# Substitutions in an antibody Fv against a Tardiphaga phosphonate transporter

The target is a phosphonate transporter from an unclassified Tardiphaga, or possibly one domain of it.

Target sequence: MTTDTTIETMTLGDLQAMRPDDCNQLPFGVIGLDRSGIAKLYNATESRMAGLSPDKVIGSDFFGAVAQCMNNYLVAQRFEDEAELDTIIPYVLTLRMRPTQVRMRLLASPSAPLRYILIAR

Starting Fv, numbered sequentially along each chain: VH: QVQLVQSGAEVQKPGASVKVSCKASGYGFEYQQLNWVRQATGQGLEWMGWMVFYYNKAGYAQKFQGRVTLTRNTSISTAYMELTSLRSEDTAVYYCATSDEPEPFFNSLLGYWGQGTLVTVSS VL: DIQLTQSPSSLSASVGDSVTITCRASQGIGSYLAWYQQRPGKVPEVLIYAASNLHSGVPSRFSGSGSGTDFTLTISSLQPEDVATYYCQKNKYGRFTFGQGTRLEIK

Modelled complex:
């Protein structure tokens, strides 16, 4: 079975319906946040790439406690400013002092309980 | 370690403009939010805005919108803060500041500060 | 705009005392609050981040607590070098606000 699953082709519907095992198999990182910014979803791909276990991320205030490099106008503030958000931005993650260029998709909708960050390395 | 070195003191007349430079060095500084903060003599800290070298993007505090412009020159690793239509109330020490590089979870903290640039506005 | 109001504006205490400085936000800011120390003639230095976490190299006599709108910085066993102005700062999502400052003196 061949799949063309990319951060560009995912939909909010797909993400909301996806089983955890399938989410963990995606070739890109998936982070799901509630409306208060608390991490509810952190897939295996992102856990491996960022070097953080899900049990240290899930339940935490994501931008305040886990991902300070995204605690800014380029990423975090977008979720406050835009109730409906679907955009891909180039971004540089500064992990362990090693800049890594990524493509980052920011997804939010008033009708969705979670907002998502998808990270393609 | 990020280091920030600012240009020297300035004296300006009301209505003029001033441009303060901030030379940055250290691993990863170009991806961090570089902030500008001022402090009038005997008064508190006042945030003016941010700049990120890599993206060439800036944002401004509402109070300074329209009067401050934040720019950079990547070839010499230098950021600039230009404040126009100067008034005596703009007399202050102006700082550039950014987060600690070795602590990725603190990118929004102001752990590294330039030495400050005194701008005096007087007739 | 979120405002931060510190209390008290100034205080005087003796070496060895425990002192408390409060910071109130005009609306909820979660734990997106930092505390800074500015000693006379020096640039500000970070003490506490995310409301309660000690910044690297900061003595354990400094502690922070709170979330939402009400935050506290506590200095236990006050030392002479703690003479400074203390600022709280909201640092949520790259837009910063500082409190008015609290000047601490040793009597």
């Amino acid at each position: 079975m061949t799949t063309d699953t990319t951060i560009e082709t995912m939909t909010l519907g797909d993400l909301q319906a996806m089983r955890p095992d399938d989410c963990n198999q995606l070739p890109f990182g998936v982070i799901g946040l509630d409306r208060s910014g608390i991490a509810k979803l952190y897939n295996a791909t992102e856990s491996r790439m960022a070097g953080l276990s899900p049990d240290k991320v899930i339940g935490s205030d994501f931008f305040g406690a886990v991902a300070q490099c995204m605690n800014n106008y380029l990423v975090a503030q977008r979720f406050e400013d835009e109730a409906e958000l679907d955009t891909i931005i180039p971004y540089v993650l500064t992990l362990r002092m090693r800049p890594t260029q990524v493509r980052m998709r920011l997804l939010a909708s008033p009708s969705a309980p979670l907002r998502y960050i998808l990270i393609a390395r | 370690q990020v280091q920030l070195v600012q240009s020297g003191a300035e004296v300006q007349k009301p209505g003029a403009s001033v441009k303060v430079s901030c030379k940055a060095s250290g691993y990863g500084f170009e991806y961090q939010q570089l902030n500008w903060v001022r402090q009038a003599t005997g008064q508190g800290l006042e945030w003016m805005g941010w700049m990120v070298f890599y993206y060439n993007k800036a944002g401004y505090a509402q109070k300074f919108q329209g009067r401050v412009t934040l720019t950079r020159n990547t070839s010499i690793s230098t950021a600039y803060m230009e404040l126009t239509s100067l008034r005596s109330e703009d007399t202050a020490v102006y700082y550039c500041a950014t987060s600690d590089e070795p602590e990725p979870f603190f990118n929004s903290l102001l752990g590294y500060w330039g030495q400050g640039t005194l701008v005096t506005v007087s007739s | 705009d979120i405002q931060l109001t510190q209390s008290p504006s100034s205080l005087s205490a003796s070496v060895g005392d425990s002192v408390t400085i409060t910071c109130r936000a005009s609306q909820g800011i979660g734990s997106y609050l930092a505390w800074y120390q500015q000693r006379p003639g020096k640039v500000p230095e970070v003490l506490i981040y995310a409301a309660s976490n000690l910044h690297s190299g900061v003595p354990s006599r400094f502690s922070g607590s709170g979330s939402g709108t009400d935050f506290t910085l506590t200095i236990s066993s006050l030392q002479p070098e703690d003479v400074a102005t203390y600022y709280c700062q909201k640092n949520k999502y790259g837009r910063f606000t500082f409190g008015q400052g609290t000047r601490l003196e040793i009597k």

All structures and binding effects here are computed predictions rather than measurements.

## Heavy-chain Pro104→Leu/Asn107→Pro/Gly111→Ala and light-chain Gly30→Arg

With these four substitutions, predicted affinity decreases relative to the starting design, which remains the reference. In CDR-H3, Pro104 only grazes target Cys69 and Thr94, and Asn107 grazes target Gln68. Neither glycine holds a steady contact. The candidate has no reliable modelled pose, and the few contacts at stake do not explain the decline.

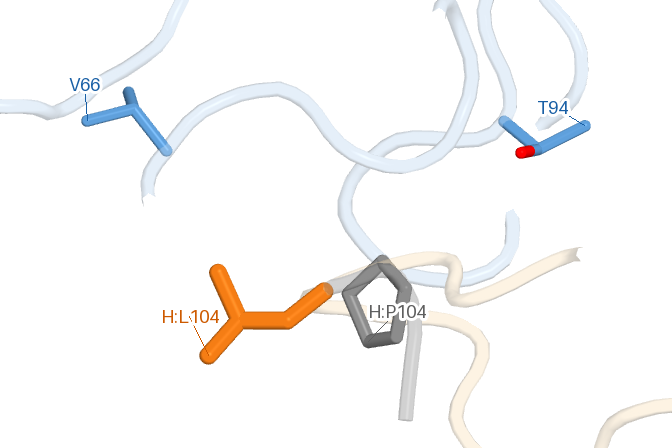
Heavy-chain Pro104→Leu near target Val66 and Thr94, with the old side chain gray, the new one orange and target residues blue. Only one of the repeated predictions is pictured each time, with dashes for its possible hydrogen bonds; a bond that most other predictions lack is treated as absent in the text.

## Heavy-chain Tyr55→Leu/Phe106→Tyr

The predicted effect of Tyr55→Leu/Phe106→Tyr is negative. Tyr55, in CDR-H2, lies against target Leu74 and Tyr91 and hydrogen-bonds to the backbone of target Val92. Leucine keeps only the Leu74 contact. Tyr106 sits more snugly on target Gln68 than phenylalanine does, but heavy-chain Ser108 loses its hydrogen bond to target Asn71. Reduced coverage at position 55 may outweigh the gain at 106.

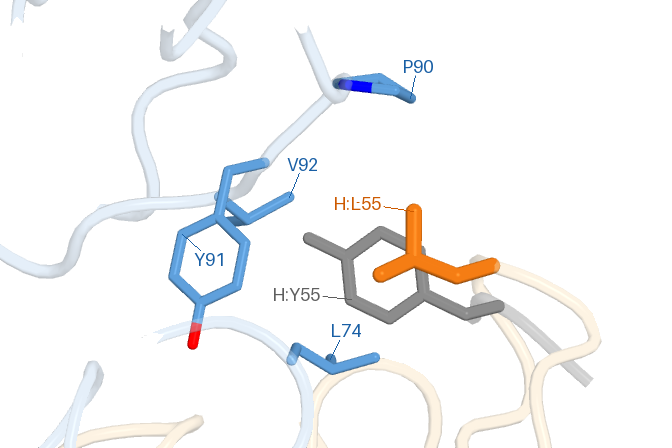
Heavy-chain Tyr55→Leu beside target Leu74, Pro90, Tyr91 and Val92.

## Heavy-chain Tyr27→Arg and light-chain Tyr93→Arg

Replacing both tyrosines with arginine gives a candidate expected to be a much weaker binder. In the reference, Tyr27 of CDR-H1 rests on target Met97 and Pro99. Tyr93 of CDR-L3 nestles among target Phe63, Ala76, Gln77 and Glu80, while its backbone hydrogen-bonds to target Asn71. No dependable pose emerges for the candidate. Flexible, charged side chains probably replace this ring packing poorly, though either substitution could be responsible.

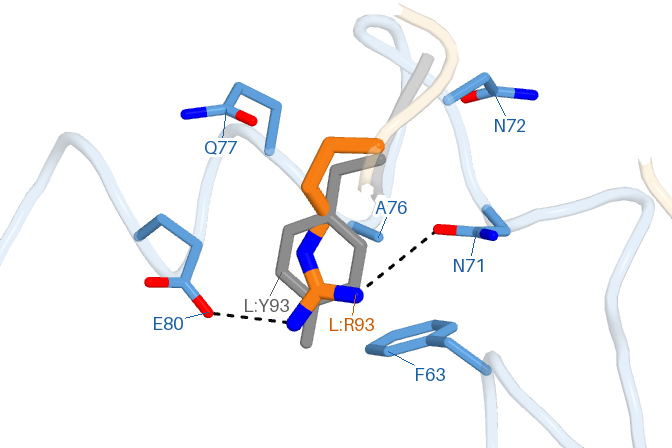
Light-chain Tyr93→Arg among target Phe63, Asn71, Asn72, Ala76, Gln77 and Glu80.

## Heavy-chain Tyr55→Phe and light-chain Tyr32→Ile

This pair scores far below the reference, and its placement on the target is uncertain. Phe55 keeps the ring but lacks the hydroxyl available for bonding to target Val92. Ile32 removes both features from a busy CDR-L1 position, where tyrosine hydrogen-bonds to target Asp61 and the Gly64 backbone and packs against both, as well as Phe63 and Asn71. More is at stake at position 32, making it the likelier cause.

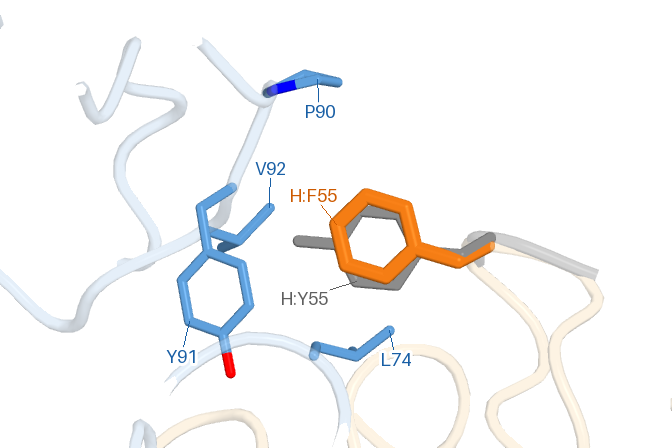
Heavy-chain Tyr55→Phe next to target Leu74, Pro90, Tyr91 and Val92.

## Heavy-chain Tyr55→Val/Glu101→Asp/Pro104→Tyr/Asn107→Arg

Predicted affinity decreases with these four substitutions. The three CDR-H3 residues being replaced have slight or no steady contact with the target, whereas Tyr55 spans target Leu74 and Tyr91. Valine may be too short to do the same, and larger side chains at 104 and 107 could disturb the loop. Without a trustworthy pose, these explanations cannot be separated.

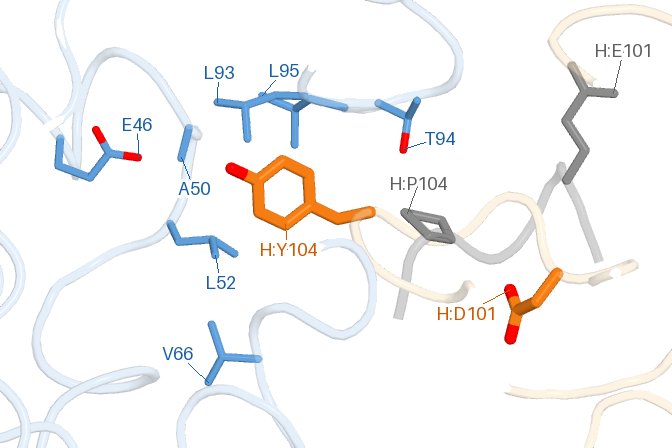
Heavy-chain Pro104→Tyr/Glu101→Asp laid onto the earlier design's pose, with target residues including Glu46, Val66, Leu93 and Thr94.

## Heavy-chain Phe105→Ile and light-chain Gly94→Ser

The candidate carrying Ile105 and Ser94 scores below the reference. Phe105, in CDR-H3, packs against target Val66, while isoleucine merely brushes target Gln68, Cys69 and Thr94. In CDR-L3, Ser94 turns glycine's glancing contacts into packing on target Asn72 and Tyr73. Heavy-chain Lys57 also gains contact with Tyr73, but light-chain Arg95 stops packing on it. Contacts shift in both directions, leaving no clear cause.

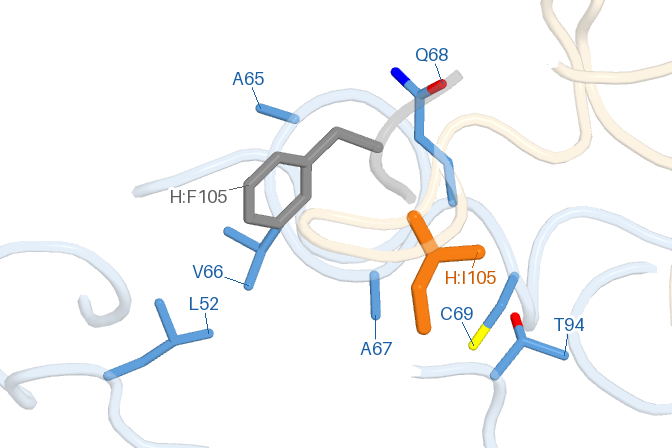
Heavy-chain Phe105→Ile near target Val66, Gln68, Cys69, Thr94 and their neighbors.

## Heavy-chain Tyr54→Pro/Asn107→Leu

Tyr54→Pro/Asn107→Leu has a strongly negative predicted effect and leaves the binding mode unresolved. Tyr54, in CDR-H2, covers target Val92 and hydrogen-bonds to target Gln101. Proline offers neither an aromatic ring nor a hydrogen-bond donor, and it restricts the backbone. That seems more costly than losing the faint contact between Asn107 and target Gln68, although neither substitution is tested alone.

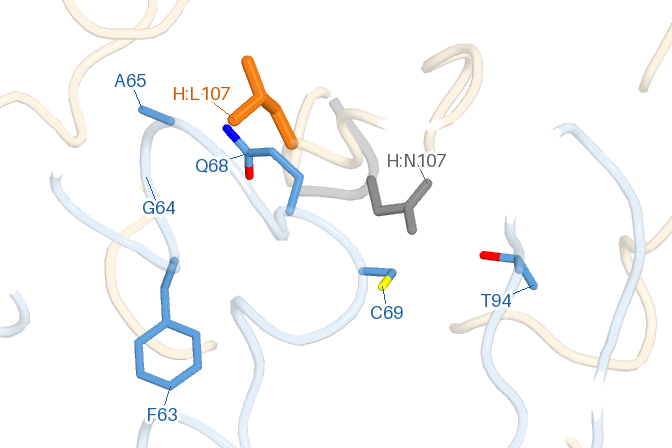
Heavy-chain Asn107→Leu laid onto the earlier design's pose, with target residues including Gly64, Ala65, Gln68 and Cys69.

## Heavy-chain Lys57→Glu/Asn107→Pro/Ser108→Gly and light-chain His55→Gln

These substitutions together are expected to make a weaker binder. Glu57 packs more closely on target Leu74, and Pro107 settles against target Gln68 and Asn71. However, Gly108 gives up serine's hydrogen bonds to those same two residues. Light-chain position 55 makes no steady contact either way. Light-chain Tyr32 and Arg95 also lose their packing on target Phe63 and Tyr73, respectively, so the combined losses may exceed the gains.

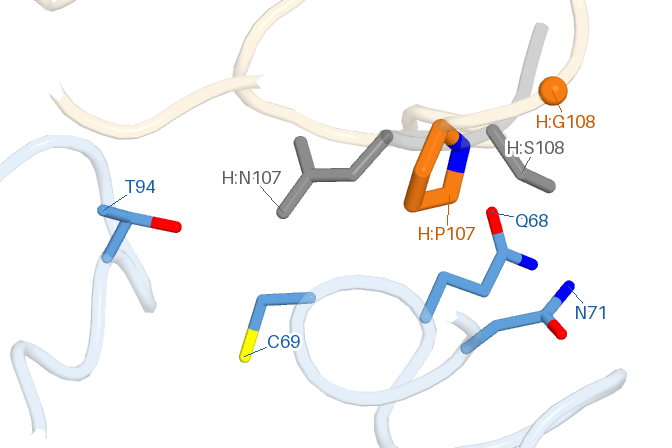
Heavy-chain Asn107→Pro/Ser108→Gly beside target Gln68, Cys69, Asn71 and Thr94.

## Heavy-chain Tyr55→Ile/Glu101→Asp/Phe105→Tyr and light-chain Tyr93→Thr

With this set, predicted affinity decreases sharply and no convincing pose is found. Asp101 shortens a residue with no steady contact, and Tyr105 adds a hydroxyl to the ring on target Val66. Ile55 and Thr93 each put a smaller, branched side chain in place of a well-packed ring. Threonine in particular seems unlikely to reach across target Phe63, Ala76, Gln77 and Glu80.

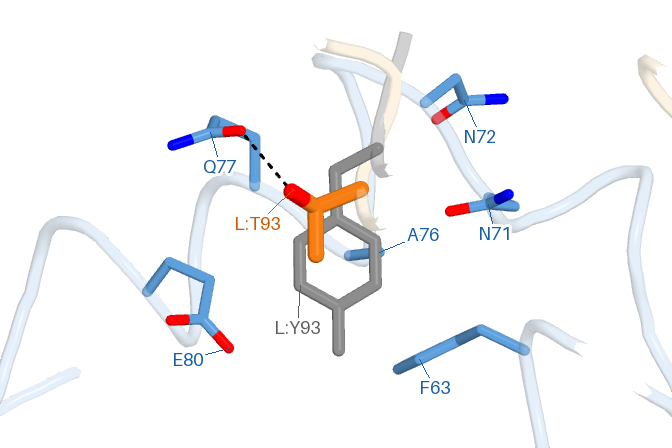
Light-chain Tyr93→Thr with target Phe63, Asn71, Asn72, Ala76, Gln77 and Glu80.

## Light-chain Tyr93→Trp/Arg95→Leu

Tyr93→Trp/Arg95→Leu scores far below the reference and cannot be placed reliably. Tryptophan is aromatic but may be too bulky for the site between target Phe63 and Glu80. Leu95 cannot reproduce arginine's hydrogen bond to target Tyr73, on which it also packs. All three replacements of Tyr93 accompany large predicted losses, suggesting a specific fit, though each has companion substitutions. The starting design is still the reference.

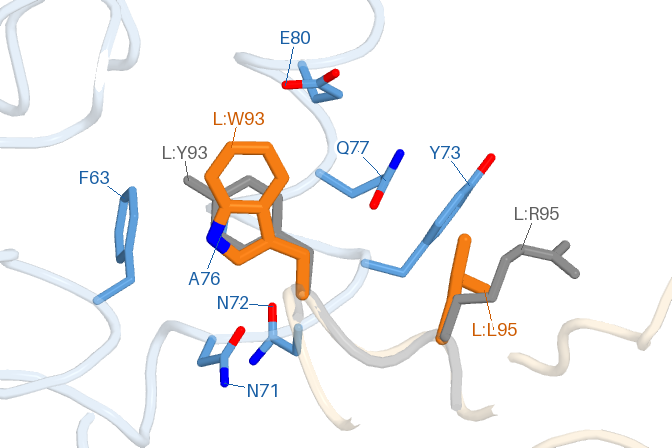
Light-chain Tyr93→Trp/Arg95→Leu with target residues including Phe63, Tyr73, Gln77 and Glu80.

## Heavy-chain Pro102→Phe/Pro104→Asn/Phe106→Ser/Asn107→Pro

With these four CDR-H3 substitutions, predicted affinity increases, and all are carried into the new reference. Pro102 only skims target Met97, whereas Phe102 packs on target Thr94, Met97 and Pro99. Pro107 rests against target Gln68, Ser106 keeps a light touch there, and Asn104 has no steady contact. Heavy-chain Ser108 loses its hydrogen bond to target Asn71.

Added packing or a reshaped loop may explain the gain. Pro107 also appears in two lower-scoring candidates, so it is no guarantee of improvement.

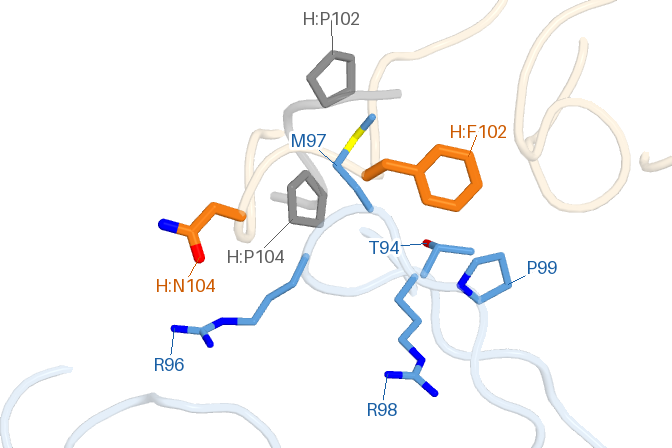
Heavy-chain Pro104→Asn/Pro102→Phe near target Thr94, Arg96, Met97, Arg98 and Pro99, with the old binder laid onto the new pose.

## Heavy-chain Trp50→Ser and light-chain Gly30→Arg

The predicted effect of this pair is positive, and both substitutions join the reference. Where Gly30 has no steady contact, Arg30 forms a salt bridge with target Asp61, packs on target Ser36 and hydrogen-bonds to its backbone. Ser50 surrenders most of tryptophan's packing on target Tyr73, but the backbones of heavy-chain Lys57 and Gly59 now hydrogen-bond to that tyrosine, perhaps because it has more room. Heavy-chain Tyr27 also gains packing on target Met97.

Arg30 is part of the first, lower-scoring candidate too, so any benefit appears to depend on the accompanying residues.

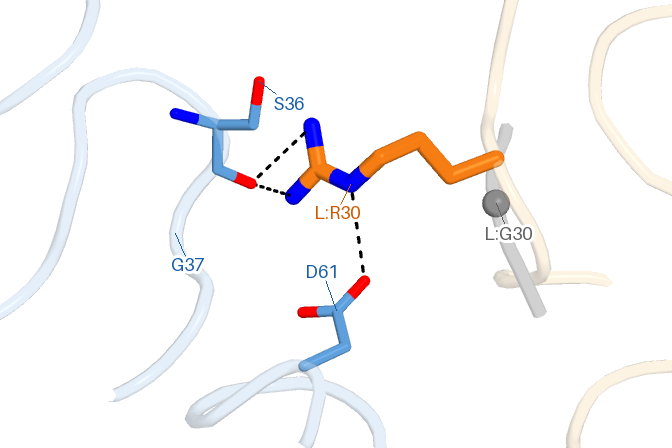
Light-chain Gly30→Arg beside target Ser36, Gly37 and Asp61.

## Heavy-chain Tyr31→Phe/Pro107→Phe and light-chain Lys92→Leu/Gly94→Asn

This combination is expected to be a much weaker binder than the updated reference, and its pose is unclear. Leu92 cannot keep lysine's salt bridge with target Glu80. Phe31 retains the ring that lies on target Val92 and Pro99 but drops the hydroxyl. Phe107 and Asn94 add bulk where proline grazes target Gly64 and Gln68 and glycine grazes target Asn71, Asn72 and Tyr73. Lost charge pairing and altered loop shapes are both plausible causes.

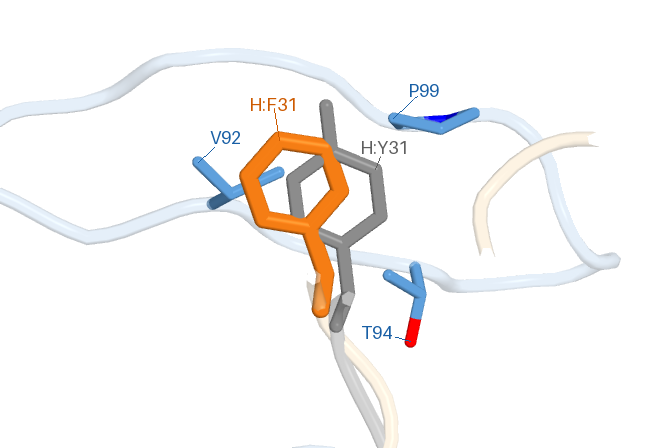
Heavy-chain Tyr31→Phe against target Val92, Thr94 and Pro99.

## Heavy-chain Tyr27→Met/Lys57→Val/Ala58→Phe and light-chain Tyr32→His

These substitutions score below the reference. Met27 only skims target Met97 and Pro99, losing tyrosine's packing and its hydrogen bond to the Met97 backbone. His32 still bonds to and packs on target Asp61 but no longer engages Phe63 or Gly64. Val57 keeps the contact with target Leu74, while Phe58, like alanine, hardly meets target Tyr73. The backbone hydrogen bonds to Tyr73 from position 57 and light-chain Tyr93 disappear. The decline probably reflects several of these losses.

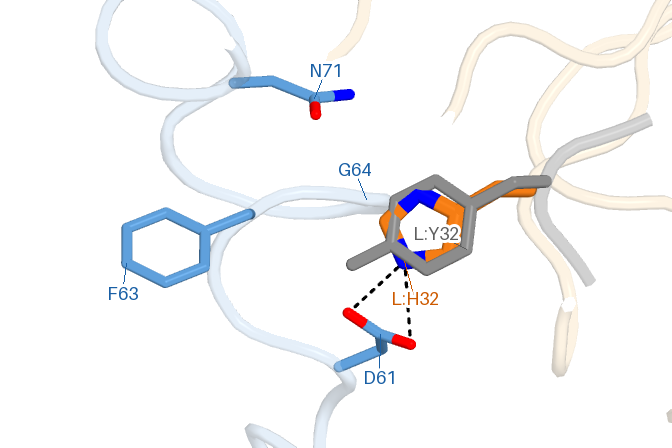
Light-chain Tyr32→His near target Asp61, Phe63, Gly64 and Asn71.

## Heavy-chain Tyr55→Phe/Phe102→Pro

Predicted affinity increases with Tyr55→Phe/Phe102→Pro, and both are kept. Phe55 retains the packing on target Leu74 and Tyr91 and replaces the hydrogen bond to Val92 with packing against it. Position 102 returns to its original proline and loses contact with target Met97. Heavy-chain Phe105 and light-chain Tyr32 stop packing on target Val66 and Phe63, respectively, and heavy-chain Ser108 loses a backbone hydrogen bond to target Gln68.

With so many losses, the contacts do not fully explain the gain. The result does suggest that the hydroxyl at 55 is dispensable here, and that Ile32 drives the earlier decline of the other Phe55 candidate.

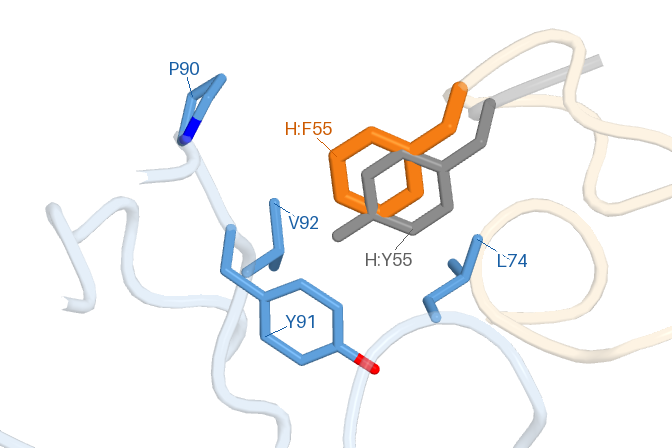
Heavy-chain Tyr55→Phe against target Leu74, Pro90, Tyr91 and Val92.

## The final design

The last candidate is the best overall and is expected to be a much stronger binder than the starting design, with moderate confidence in its modelled interface. It carries heavy-chain Trp50→Ser/Tyr55→Phe/Pro104→Asn/Phe106→Ser/Asn107→Pro and light-chain Gly30→Arg.

Final Fv: VH: QVQLVQSGAEVQKPGASVKVSCKASGYGFEYQQLNWVRQATGQGLEWMGSMVFYFNKAGYAQKFQGRVTLTRNTSISTAYMELTSLRSEDTAVYYCATSDEPENFSPSLLGYWGQGTLVTVSS VL: DIQLTQSPSSLSASVGDSVTITCRASQGIRSYLAWYQQRPGKVPEVLIYAASNLHSGVPSRFSGSGSGTDFTLTISSLQPEDVATYYCQKNKYGRFTFGQGTRLEIK

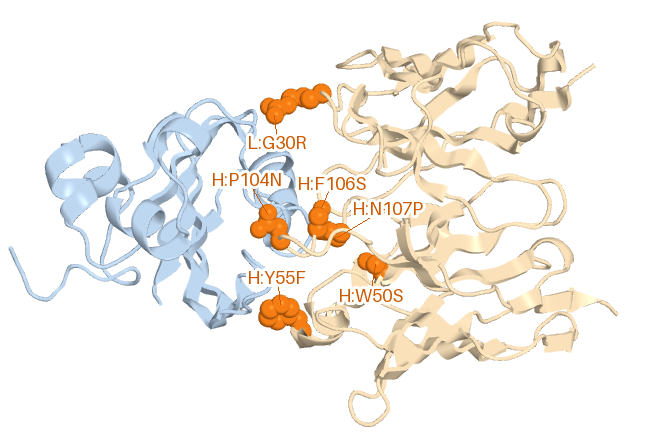
The final complex, with the target pale blue, the binder pale orange and side chains that differ from the start as orange spheres.

## What this target wants from a binder

The predictions favor aromatic side chains over the target's nonpolar patch. Heavy-chain Tyr27 and Tyr31 cover target Met97, Pro99, Thr94 and Val92, Tyr54 adds a hydrogen bond to target Gln101, and Phe55 spans target Leu74, Tyr91 and Val92. In the light chain, they favor Tyr93 against target Phe63, Ala76, Gln77 and Glu80, and Tyr32 bonded to target Asp61 and Gly64.

Around these rings, the favored contacts are largely polar. Light-chain Arg30 pairs with target Asp61, and heavy-chain Ser106 hydrogen-bonds to target Gln68. A small serine at heavy-chain 50 joins the backbones of heavy-chain 57 and 59 in hydrogen-bonding to target Tyr73.

The predictions argue against aliphatic residues at heavy-chain 55, proline at heavy-chain 54, and replacing heavy-chain Tyr27 or light-chain Tyr32 and Tyr93. Every candidate combines substitutions, so these preferences are inferred from groups of changes rather than established for single residues.